The surface covered by this nanobody lay on a fragment of the plant protein VAC14 homolog. It was mostly helical, mixing hydrophobic side chains with charged and polar ones, and took in the N-terminus and a short loop. All structures and binding effects described here were predicted by computer, not measured at the bench.

Target sequence: MADALSVIPAAVLRNLSDKLYEKRKNAALEVEGIVKQLAAAGDHDKITAVIKLLTTEFTYSPQSNHRKGGLIGLAAATVGLTTEAAQHLEVSFCI

Starting nanobody: QVQLQESGGGLVQAGGSLRLSCAASGNEDDLFLMGWYRQAPGKEREFVAAIFKSGSPAYADSVKGRFTISRDNAKNTVYLQMNSLKPEDTAVYYCASIMYDYWGQGTQVTVSS

Predicted complex (target, then binder):
């Protein structure tokens, strides 16, 4: 838990839970970037802590805005984690 | 808006205990992640502990096993039980609503040898 709080700025956590979709979206992009950097550094413990934070404290929260923040944050984290695999996929338009 | 009021600070001998309280008022969404920071003279403010509305805690390594953070959501009050106090724990302790940058006035904790 403390590991996730050390890598995600408090302002990003606040904006993930904002009533305005644009703030939630921009915060989710910041989460994607953070997870991508952690994946590139091989810091699996911090990635696990981020996923646990977004799941247990946001997505499963009884408060609606925190649930929305958890869902978009987890989607962004998934994109950040799978960027390496997606970048290794060769998509050819030479057909 | 959030108002935070700390209490329970004071002078205690090394090895002693104190319990800090933080009475919070305001929008419940702004109380989602609460915590304690401390600042010793000549040092930067440092993280001590945090607690989510769920009751899930987080601790700085320097206080793990000695400090326990808890909250009473019905009273909107956060507690910091500080055991086995050391002179290096001497600081002004601040309650915070971490996601929204609300801070209390601070309460002095002094641990004498």
């Amino acid at each position: 838990m403390a590991d996730a709080l050390s890598v995600i700025p408090a302002a990003v956590l606040r904006n993930l839970s904002d009533k305005l979709y644009e703030k939630r979206k921009n915060a989710a992009l910041e989460v994607e970037g953070i997870v991508k950097q952690l994946a590139a550094a091989g810091d699996h413990d911090k990635i696990t802590a981020v996923i646990k934070l977004l799941t247990t404290e946001f997505t499963y929260s009884p408060q609606s805005n925190h649930r929305k923040g958890g869902l978009i944050g987890l989607a962004a984290a998934t994109v950040g984690l799978t960027t390496e695999a997606a970048q290794h996929l060769e998509v050819s338009f030479c057909i | 808006q959030v108002q935070l009021q700390e209490s329970g600070g004071g002078l205690v001998q090394a090895g002693g205990s104190l319990r800090l309280s933080c009475a919070a008022s305001g929008n419940e969404d702004d109380l989602f992640l609460m915590g304690w920071y401390r600042q010793a003279p000549g040092k930067e403010r440092e993280f001590v502990a945090a607690i989510f509305k769920s009751g899930s805690p987080a601790y700085a390594d320097s206080v793990k096993g000695r400090f326990t953070i808890s909250r009473d959501n019905a009273k909107n009050t956060v507690y910091l039980q500080m055991n086995s106090l050391k002179p290096e724990d001497t600081a002004v302790y601040y309650c915070a609503s971490i996601m929204y940058d609300y801070w209390g006035q601070g309460t002095q904790v002094t641990v004498s040898s």

Residues are numbered sequentially along each chain, not by an antibody scheme. In the starting model, the binder's CDR1 (Asp29, Phe32) lay against the target's Glu57, Phe58, Gln63 and His66. CDR2 (Phe52, Ser54, Ser56, Ala58) covered the target's Met1, Ala2, Leu53 and Glu57, and CDR3 (Met99, Tyr100) met its Leu13, Arg14 and Phe58. Each candidate carried changes to the template, the best design up to that point, and was compared with it.

## Candidate 1: positions 29 and 54

Leucine in place of Asp29, with histidine in place of Ser54, was predicted to be highly unfavorable for binding. The variant had no reliable pose. In the template, Asp29 hydrogen-bonded to the target's Gln63 and Ser54 to its Glu57. Leucine cannot make such a bond and histidine is much bulkier than serine, so either could have been responsible.

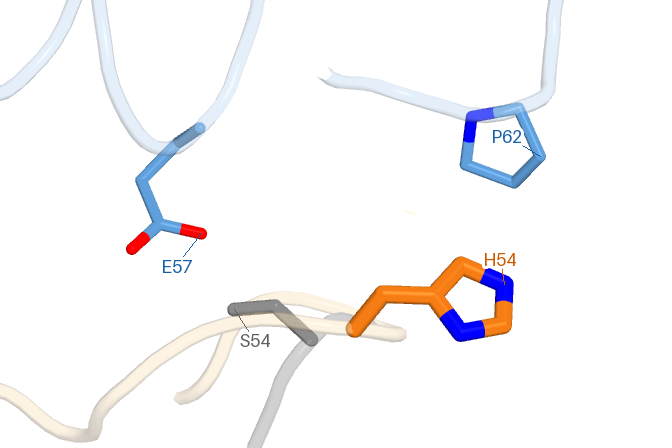
Histidine in place of Ser54 near the target's Glu57 and Pro62, with the old side chain gray, the new one orange and target residues blue. Only one of the repeated predictions is pictured each time, with dashes for its possible hydrogen bonds; only those that persist from model to model count as bonds in the text.

## Candidate 2: positions 52 and 57

With lysine in place of Phe52 and methionine in place of Pro57, predicted affinity fell sharply. The binder could not be placed with confidence. Phe52 had packed against the target's Met1, Leu53 and Glu57, while Pro57 only grazed Met1. A charged lysine probably suited that largely greasy patch poorly, though removing proline may also have loosened the loop.

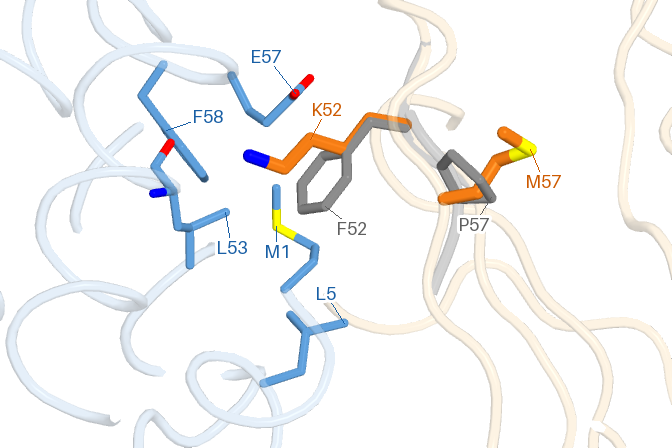
Lysine in place of Phe52 and methionine in place of Pro57, overlaid on the template's pose beside the target's Met1, Leu53 and Glu57.

## Candidate 3: position 101

With glutamate in place of Asp101, the modelled interface became stronger. The aspartate had made no lasting contact, whereas glutamate formed a salt bridge with the target's Arg14 and packed against its Ala10. The charge was the same, so the extra methylene apparently supplied the necessary reach. This candidate became the template.

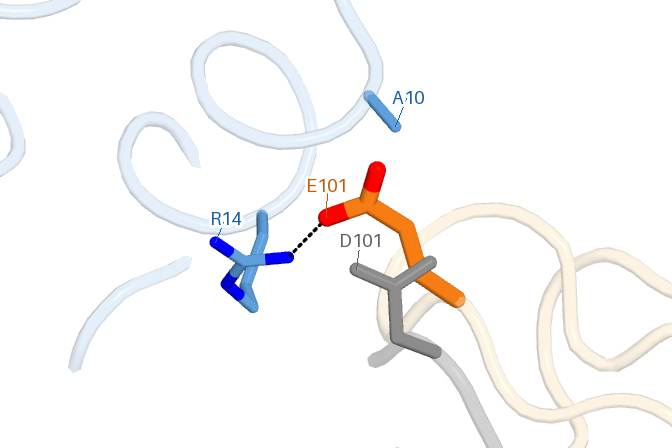
Glutamate in place of Asp101, with the target's Ala10 and Arg14.

## Candidate 4: positions 52 and 56

In silico, leucine in place of Phe52 plus arginine in place of Ser56 greatly lowered affinity. No dependable pose emerged. Leucine is hydrophobic but lacks the broad ring that had covered the target's Met1 and Leu53. Arginine might seem a natural partner for the target's Glu57, but it may have been too long for a site where serine already made a hydrogen bond.

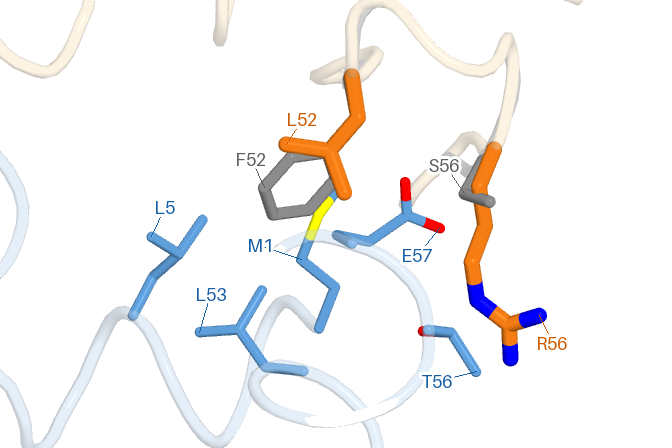
Leucine in place of Phe52 and arginine in place of Ser56, near the target's Met1, Leu53 and Glu57.

## Candidate 5: positions 30 and 56

Given glutamate in place of Asp30 and threonine in place of Ser56, the binder was predicted to hold the target more strongly. Threonine kept the hydrogen bond to the target's Glu57 and added packing against it, presumably through its methyl group. Position 30 made no steady contact before or after. That pointed to threonine, although neither change was tried alone. Both were carried into the new template.

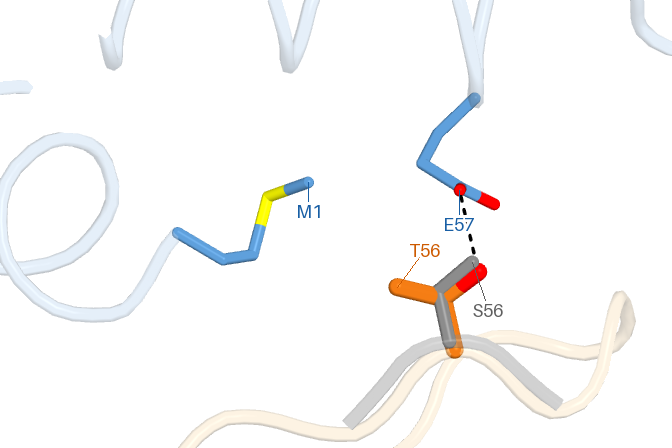
Threonine in place of Ser56, with the target's Met1 and Glu57.

## Candidate 6: position 54

Introduced into the template, aspartate in place of Ser54 loosened predicted binding considerably. A hydrogen bond to the target's Glu57 gave way to two negative charges close together, which likely repelled each other. The disturbance reached CDR1, where Asp29 lost its bond to the target's Gln63 and Phe32 lost contact with its Phe58.

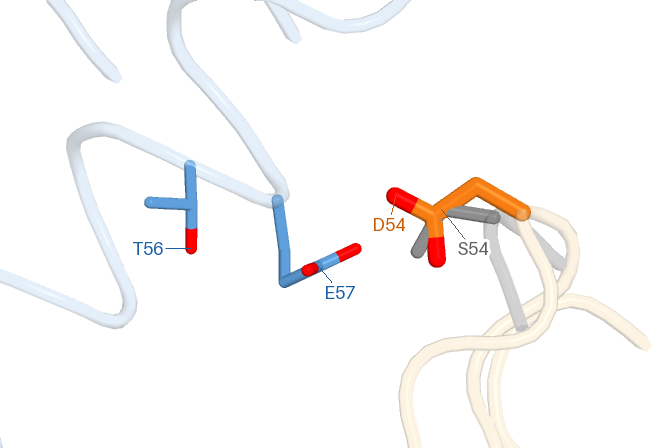
Aspartate in place of Ser54, beside the target's Thr56 and Glu57.

## Candidate 7: positions 58 and 101

Valine in place of Ala58, with aspartate in place of Glu101, was computed to be very unfavorable. Valine kept contact with the target's Met1 and Ala2 and reached its Leu5, and the binder's Asp29 gained packing on the target's His66. Aspartate, however, gave up both Ala10 and the Arg14 salt bridge on the target. That undid the gain of candidate 3 and probably explained part of the drop, leaving valine's own effect uncertain.

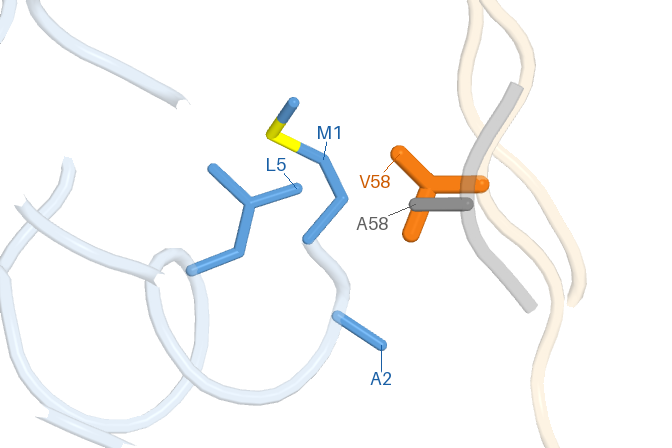
Valine in place of Ala58, with the target's Met1, Ala2 and Leu5.

## Candidate 8: positions 52 and 98

For the variant with leucine in place of Phe52 and glycine in place of Ile98, predicted affinity dropped steeply. Its position on the target was uncertain. Ile98 had only brushed the target's Ala10, so the loss of the Phe52 ring was the more obvious suspect, but glycine could also have made CDR3 too flexible.

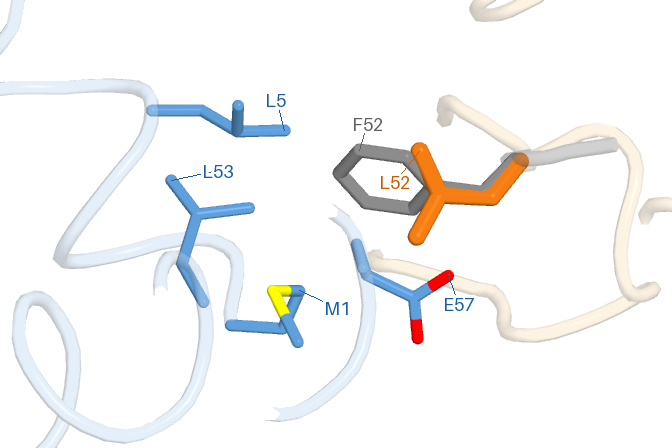
Leucine in place of Phe52, overlaid on the template's pose near the target's Met1, Leu5, Leu53 and Glu57.

## Candidate 9: position 59

With leucine in place of Tyr59, the modelled interface became neither appreciably stronger nor weaker. Both side chains made only marginal contact with the target's Ala2, so there seemed to be little to gain or lose here. The template kept its tyrosine.

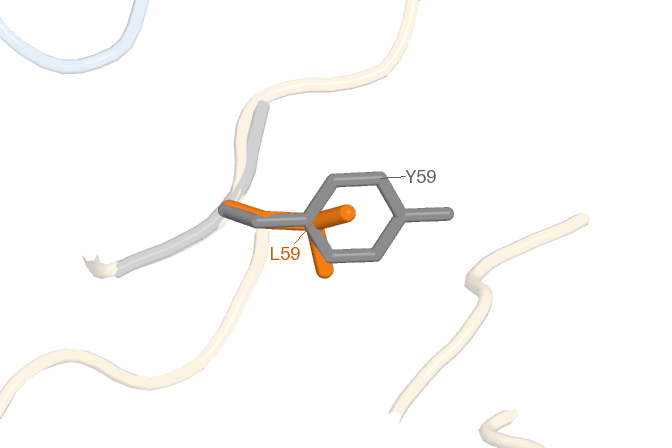
Leucine in place of Tyr59, with no target residue near enough to be drawn.

## Candidate 10: positions 32 and 101

In silico, serine in place of Phe32 together with leucine in place of Glu101 cut affinity severely. The model gave no trustworthy pose. Phe32 had nestled against the target's Glu57, Phe58 and His66, a space serine is too small to fill, and leucine could not form a salt bridge with the target's Arg14. Two separate anchors were probably lost at once.

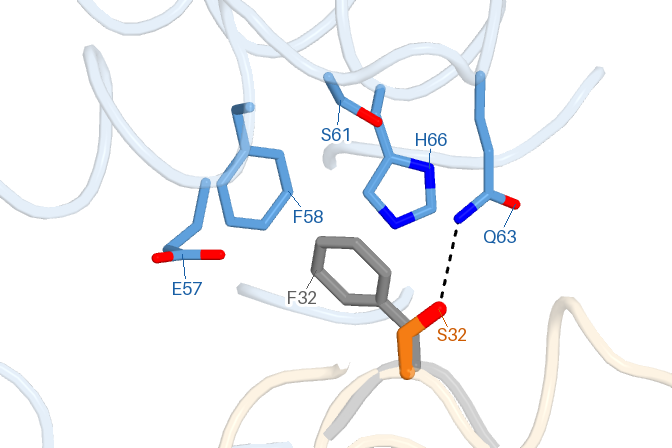
Serine in place of Phe32, near the target's Glu57, Phe58 and His66.

## Candidate 11: position 99

With tryptophan in place of Met99, the binder was expected to bind far more weakly. Tryptophan kept the packing on the target's Leu13 and Arg14 and the backbone hydrogen bond to Arg14, and also reached its Phe58 and His66. But the binder's Phe32 lost contact with Phe58, and Glu101 lost its salt bridge. The large ring seemingly gained its contacts by crowding out those of its neighbours.

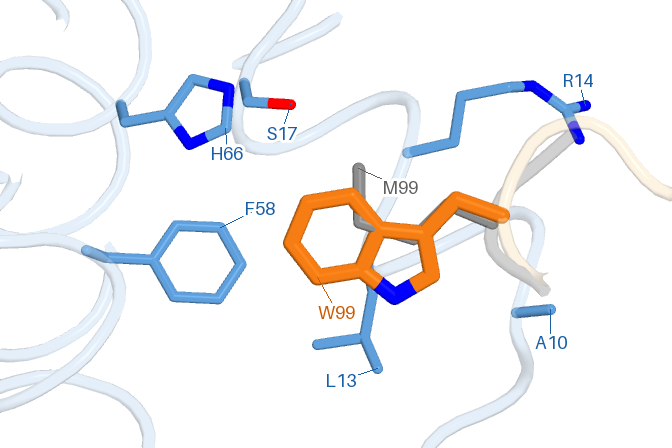
Tryptophan in place of Met99, among the target's Leu13, Arg14, Phe58 and His66.

## Candidate 12: positions 99 and 100

Built into the template, lysine in place of Met99 and tryptophan in place of Tyr100 greatly loosened predicted binding. Lysine still packed on the target's Leu13 and Arg14 and made hydrogen bonds to its Ser17 and His66, but the backbone bond to Arg14 disappeared. Tryptophan lay against Arg14 as tyrosine had. Elsewhere the binder lost the Glu101 salt bridge, the Asp29 bond to the target's Gln63 and the Thr56 packing on its Glu57, suggesting that the whole pose had shifted.

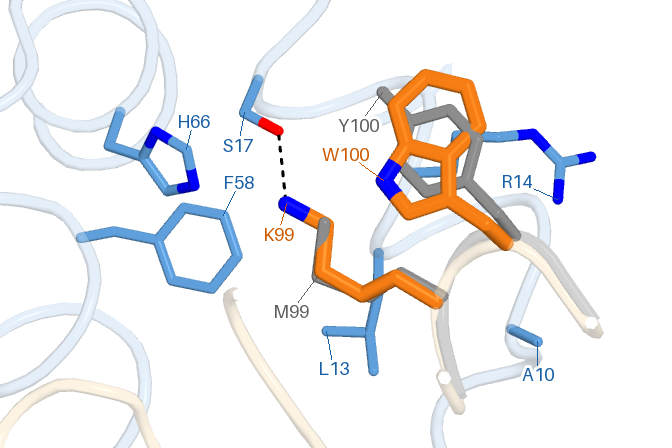
Lysine in place of Met99 and tryptophan in place of Tyr100, with the target's Leu13, Arg14, Ser17 and His66.

## Candidate 13: positions 99 and 101

Aspartate in place of Met99, with arginine in place of Glu101, was strongly unfavorable in the prediction. Aspartate stayed against the target's Leu13 and Arg14 but without the backbone hydrogen bond. Arginine merely skimmed the target's Ala10 and could not replace the salt bridge, having the same charge as Arg14. The binder's Asp29 also let go of the target's Gln63. Moving the acid to position 99, beside a leucine, apparently did not compensate.

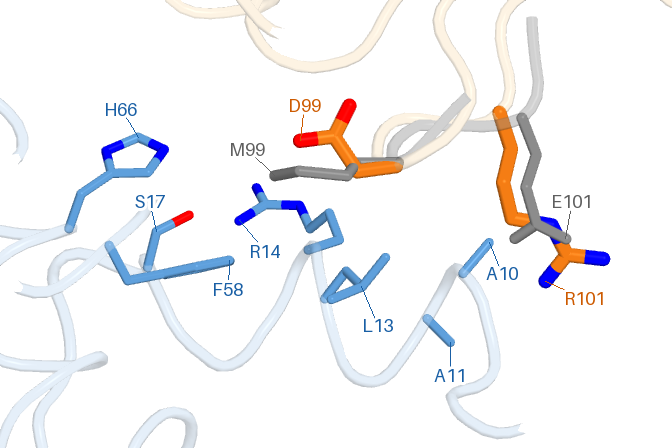
Aspartate in place of Met99 and arginine in place of Glu101, near the target's Ala10, Leu13 and Arg14.

## Candidate 14: positions 59 and 100

For the variant with methionine in place of Tyr59 and glutamine in place of Tyr100, predicted affinity stayed about level. Position 59 remained at the fringe, by the target's Ala2. Glutamine gave up most of tyrosine's packing on the target's Arg14, and the binder's Asp29 switched its hydrogen bond from the target's Gln63 to His66. The ring at position 100 therefore seemed dispensable. The template was unchanged.

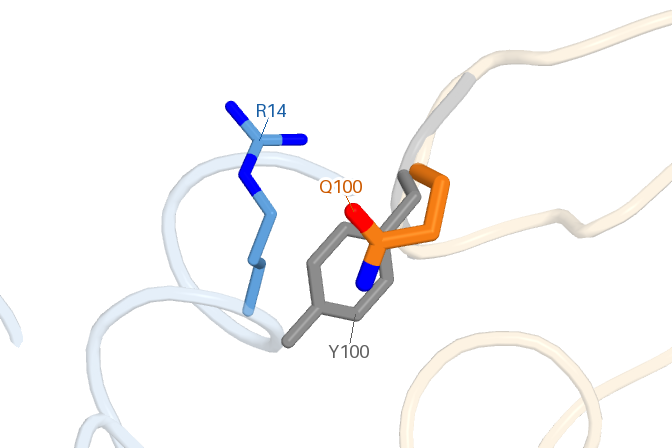
Glutamine in place of Tyr100, with the target's Arg14.

## Candidate 15: positions 32 and 52

With tryptophan in place of Phe32 and methionine in place of Phe52, the computed interface became much weaker. No convincing pose was found. The two phenylalanines had both packed on the target's Glu57 and the residues around it. Tryptophan may have been too large for one site, or methionine too slender for the other.

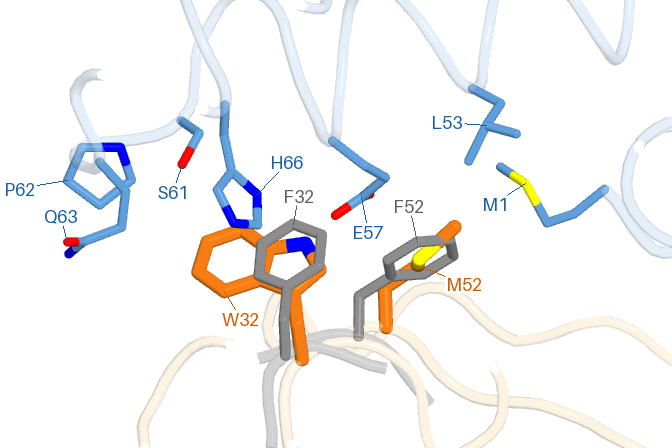
Tryptophan in place of Phe32 and methionine in place of Phe52, near the target's Met1, Leu53, Glu57 and His66.

## Candidate 16: positions 99 and 101

In silico, leucine in place of Met99 with aspartate in place of Glu101 lowered affinity. Leucine packed on the target's Ala10, Leu13 and Arg14 but lacked the backbone hydrogen bond, and aspartate again made no stable contact. The loss was milder than with the other replacements of Met99, and the missing salt bridge alone might have accounted for it.

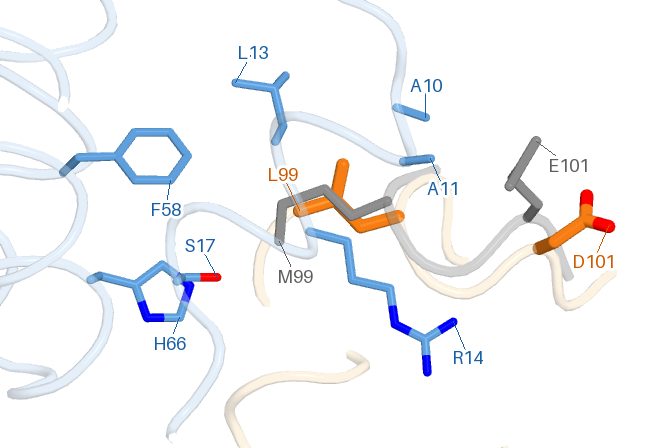
Leucine in place of Met99 and aspartate in place of Glu101, with the target's Ala10, Leu13 and Arg14.

## Candidate 17: positions 32 and 52

Carrying tyrosine in place of Phe32 and valine in place of Phe52, the binder was predicted to bind much more weakly. It had no well-defined pose. Valine was probably too short to span the target's Met1, Leu53 and Glu57. Tyrosine added only a hydroxyl, and whether that fitted beside the target's Phe58 and His66 could not be judged separately.

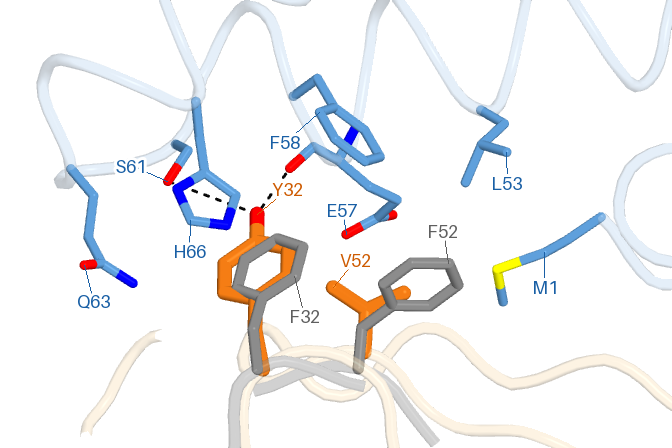
Tyrosine in place of Phe32 and valine in place of Phe52, near the target's Leu53, Glu57, Phe58 and His66.

## Candidate 18: positions 52 and 100

Placed in the template, leucine in place of Phe52 and glutamine in place of Tyr100 loosened predicted binding drastically. Again the binder could not be positioned reliably. Since the same glutamine had been tolerated in candidate 14, the likelier cause was the loss of the Phe52 ring from the target's Met1, Leu53 and Glu57.

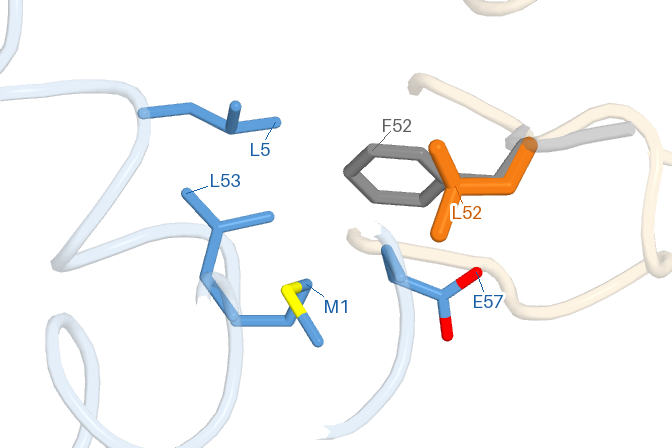
Leucine in place of Phe52, overlaid on the template's pose beside the target's Met1, Leu5, Leu53 and Glu57.

## The final design and what the target wanted

The best design was candidate 5, with glutamate in place of Asp30, threonine in place of Ser56 and glutamate in place of Asp101. It was predicted to bind far better than the starting nanobody, with a confidently modelled interface.

Final sequence: QVQLQESGGGLVQAGGSLRLSCAASGNEDELFLMGWYRQAPGKEREFVAAIFKSGTPAYADSVKGRFTISRDNAKNTVYLQMNSLKPEDTAVYYCASIMYEYWGQGTQVTVSS

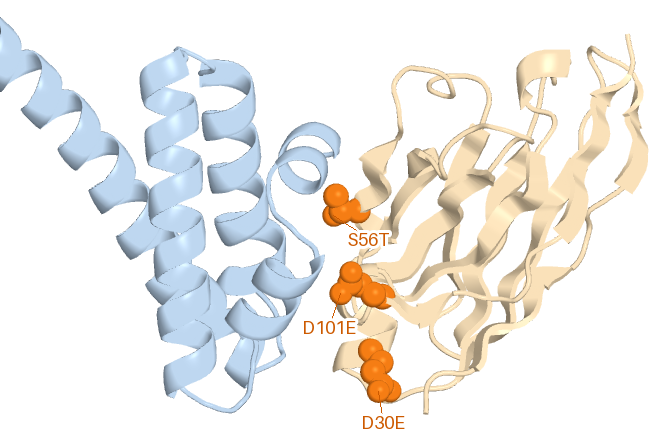
The whole final complex, with the target pale blue, the binder pale orange and side chains that differ from the start as orange spheres.

The predictions favored a binder built around the target's Glu57 and Arg14. Around Glu57, they favored phenylalanine at binder position 32, against the target's Phe58 and His66, and at 52, against its Met1 and Leu53. Every candidate that replaced either ring lost its pose, though always with a second change present. Small, neutral hydroxyl side chains, Ser54 and Thr56, supplied the hydrogen bonds to Glu57.

At Arg14, they favored glutamate at binder position 101, long enough to form the salt bridge, and slim, hydrophobic methionine at 99, which also packed on the target's Leu13. At the edges, the binder's Glu28 and Asp29 met the target's Gln63, and Ala58 covered its Met1 and Ala2. Position 59 tolerated leucine or methionine, and position 100 glutamine.

The predictions argued against an acid at position 54, a bulky ring at 99 and anything at 101 that gave up the salt bridge. Less directly, they argued against a charge at 99, and against adding contacts at the expense of existing ones.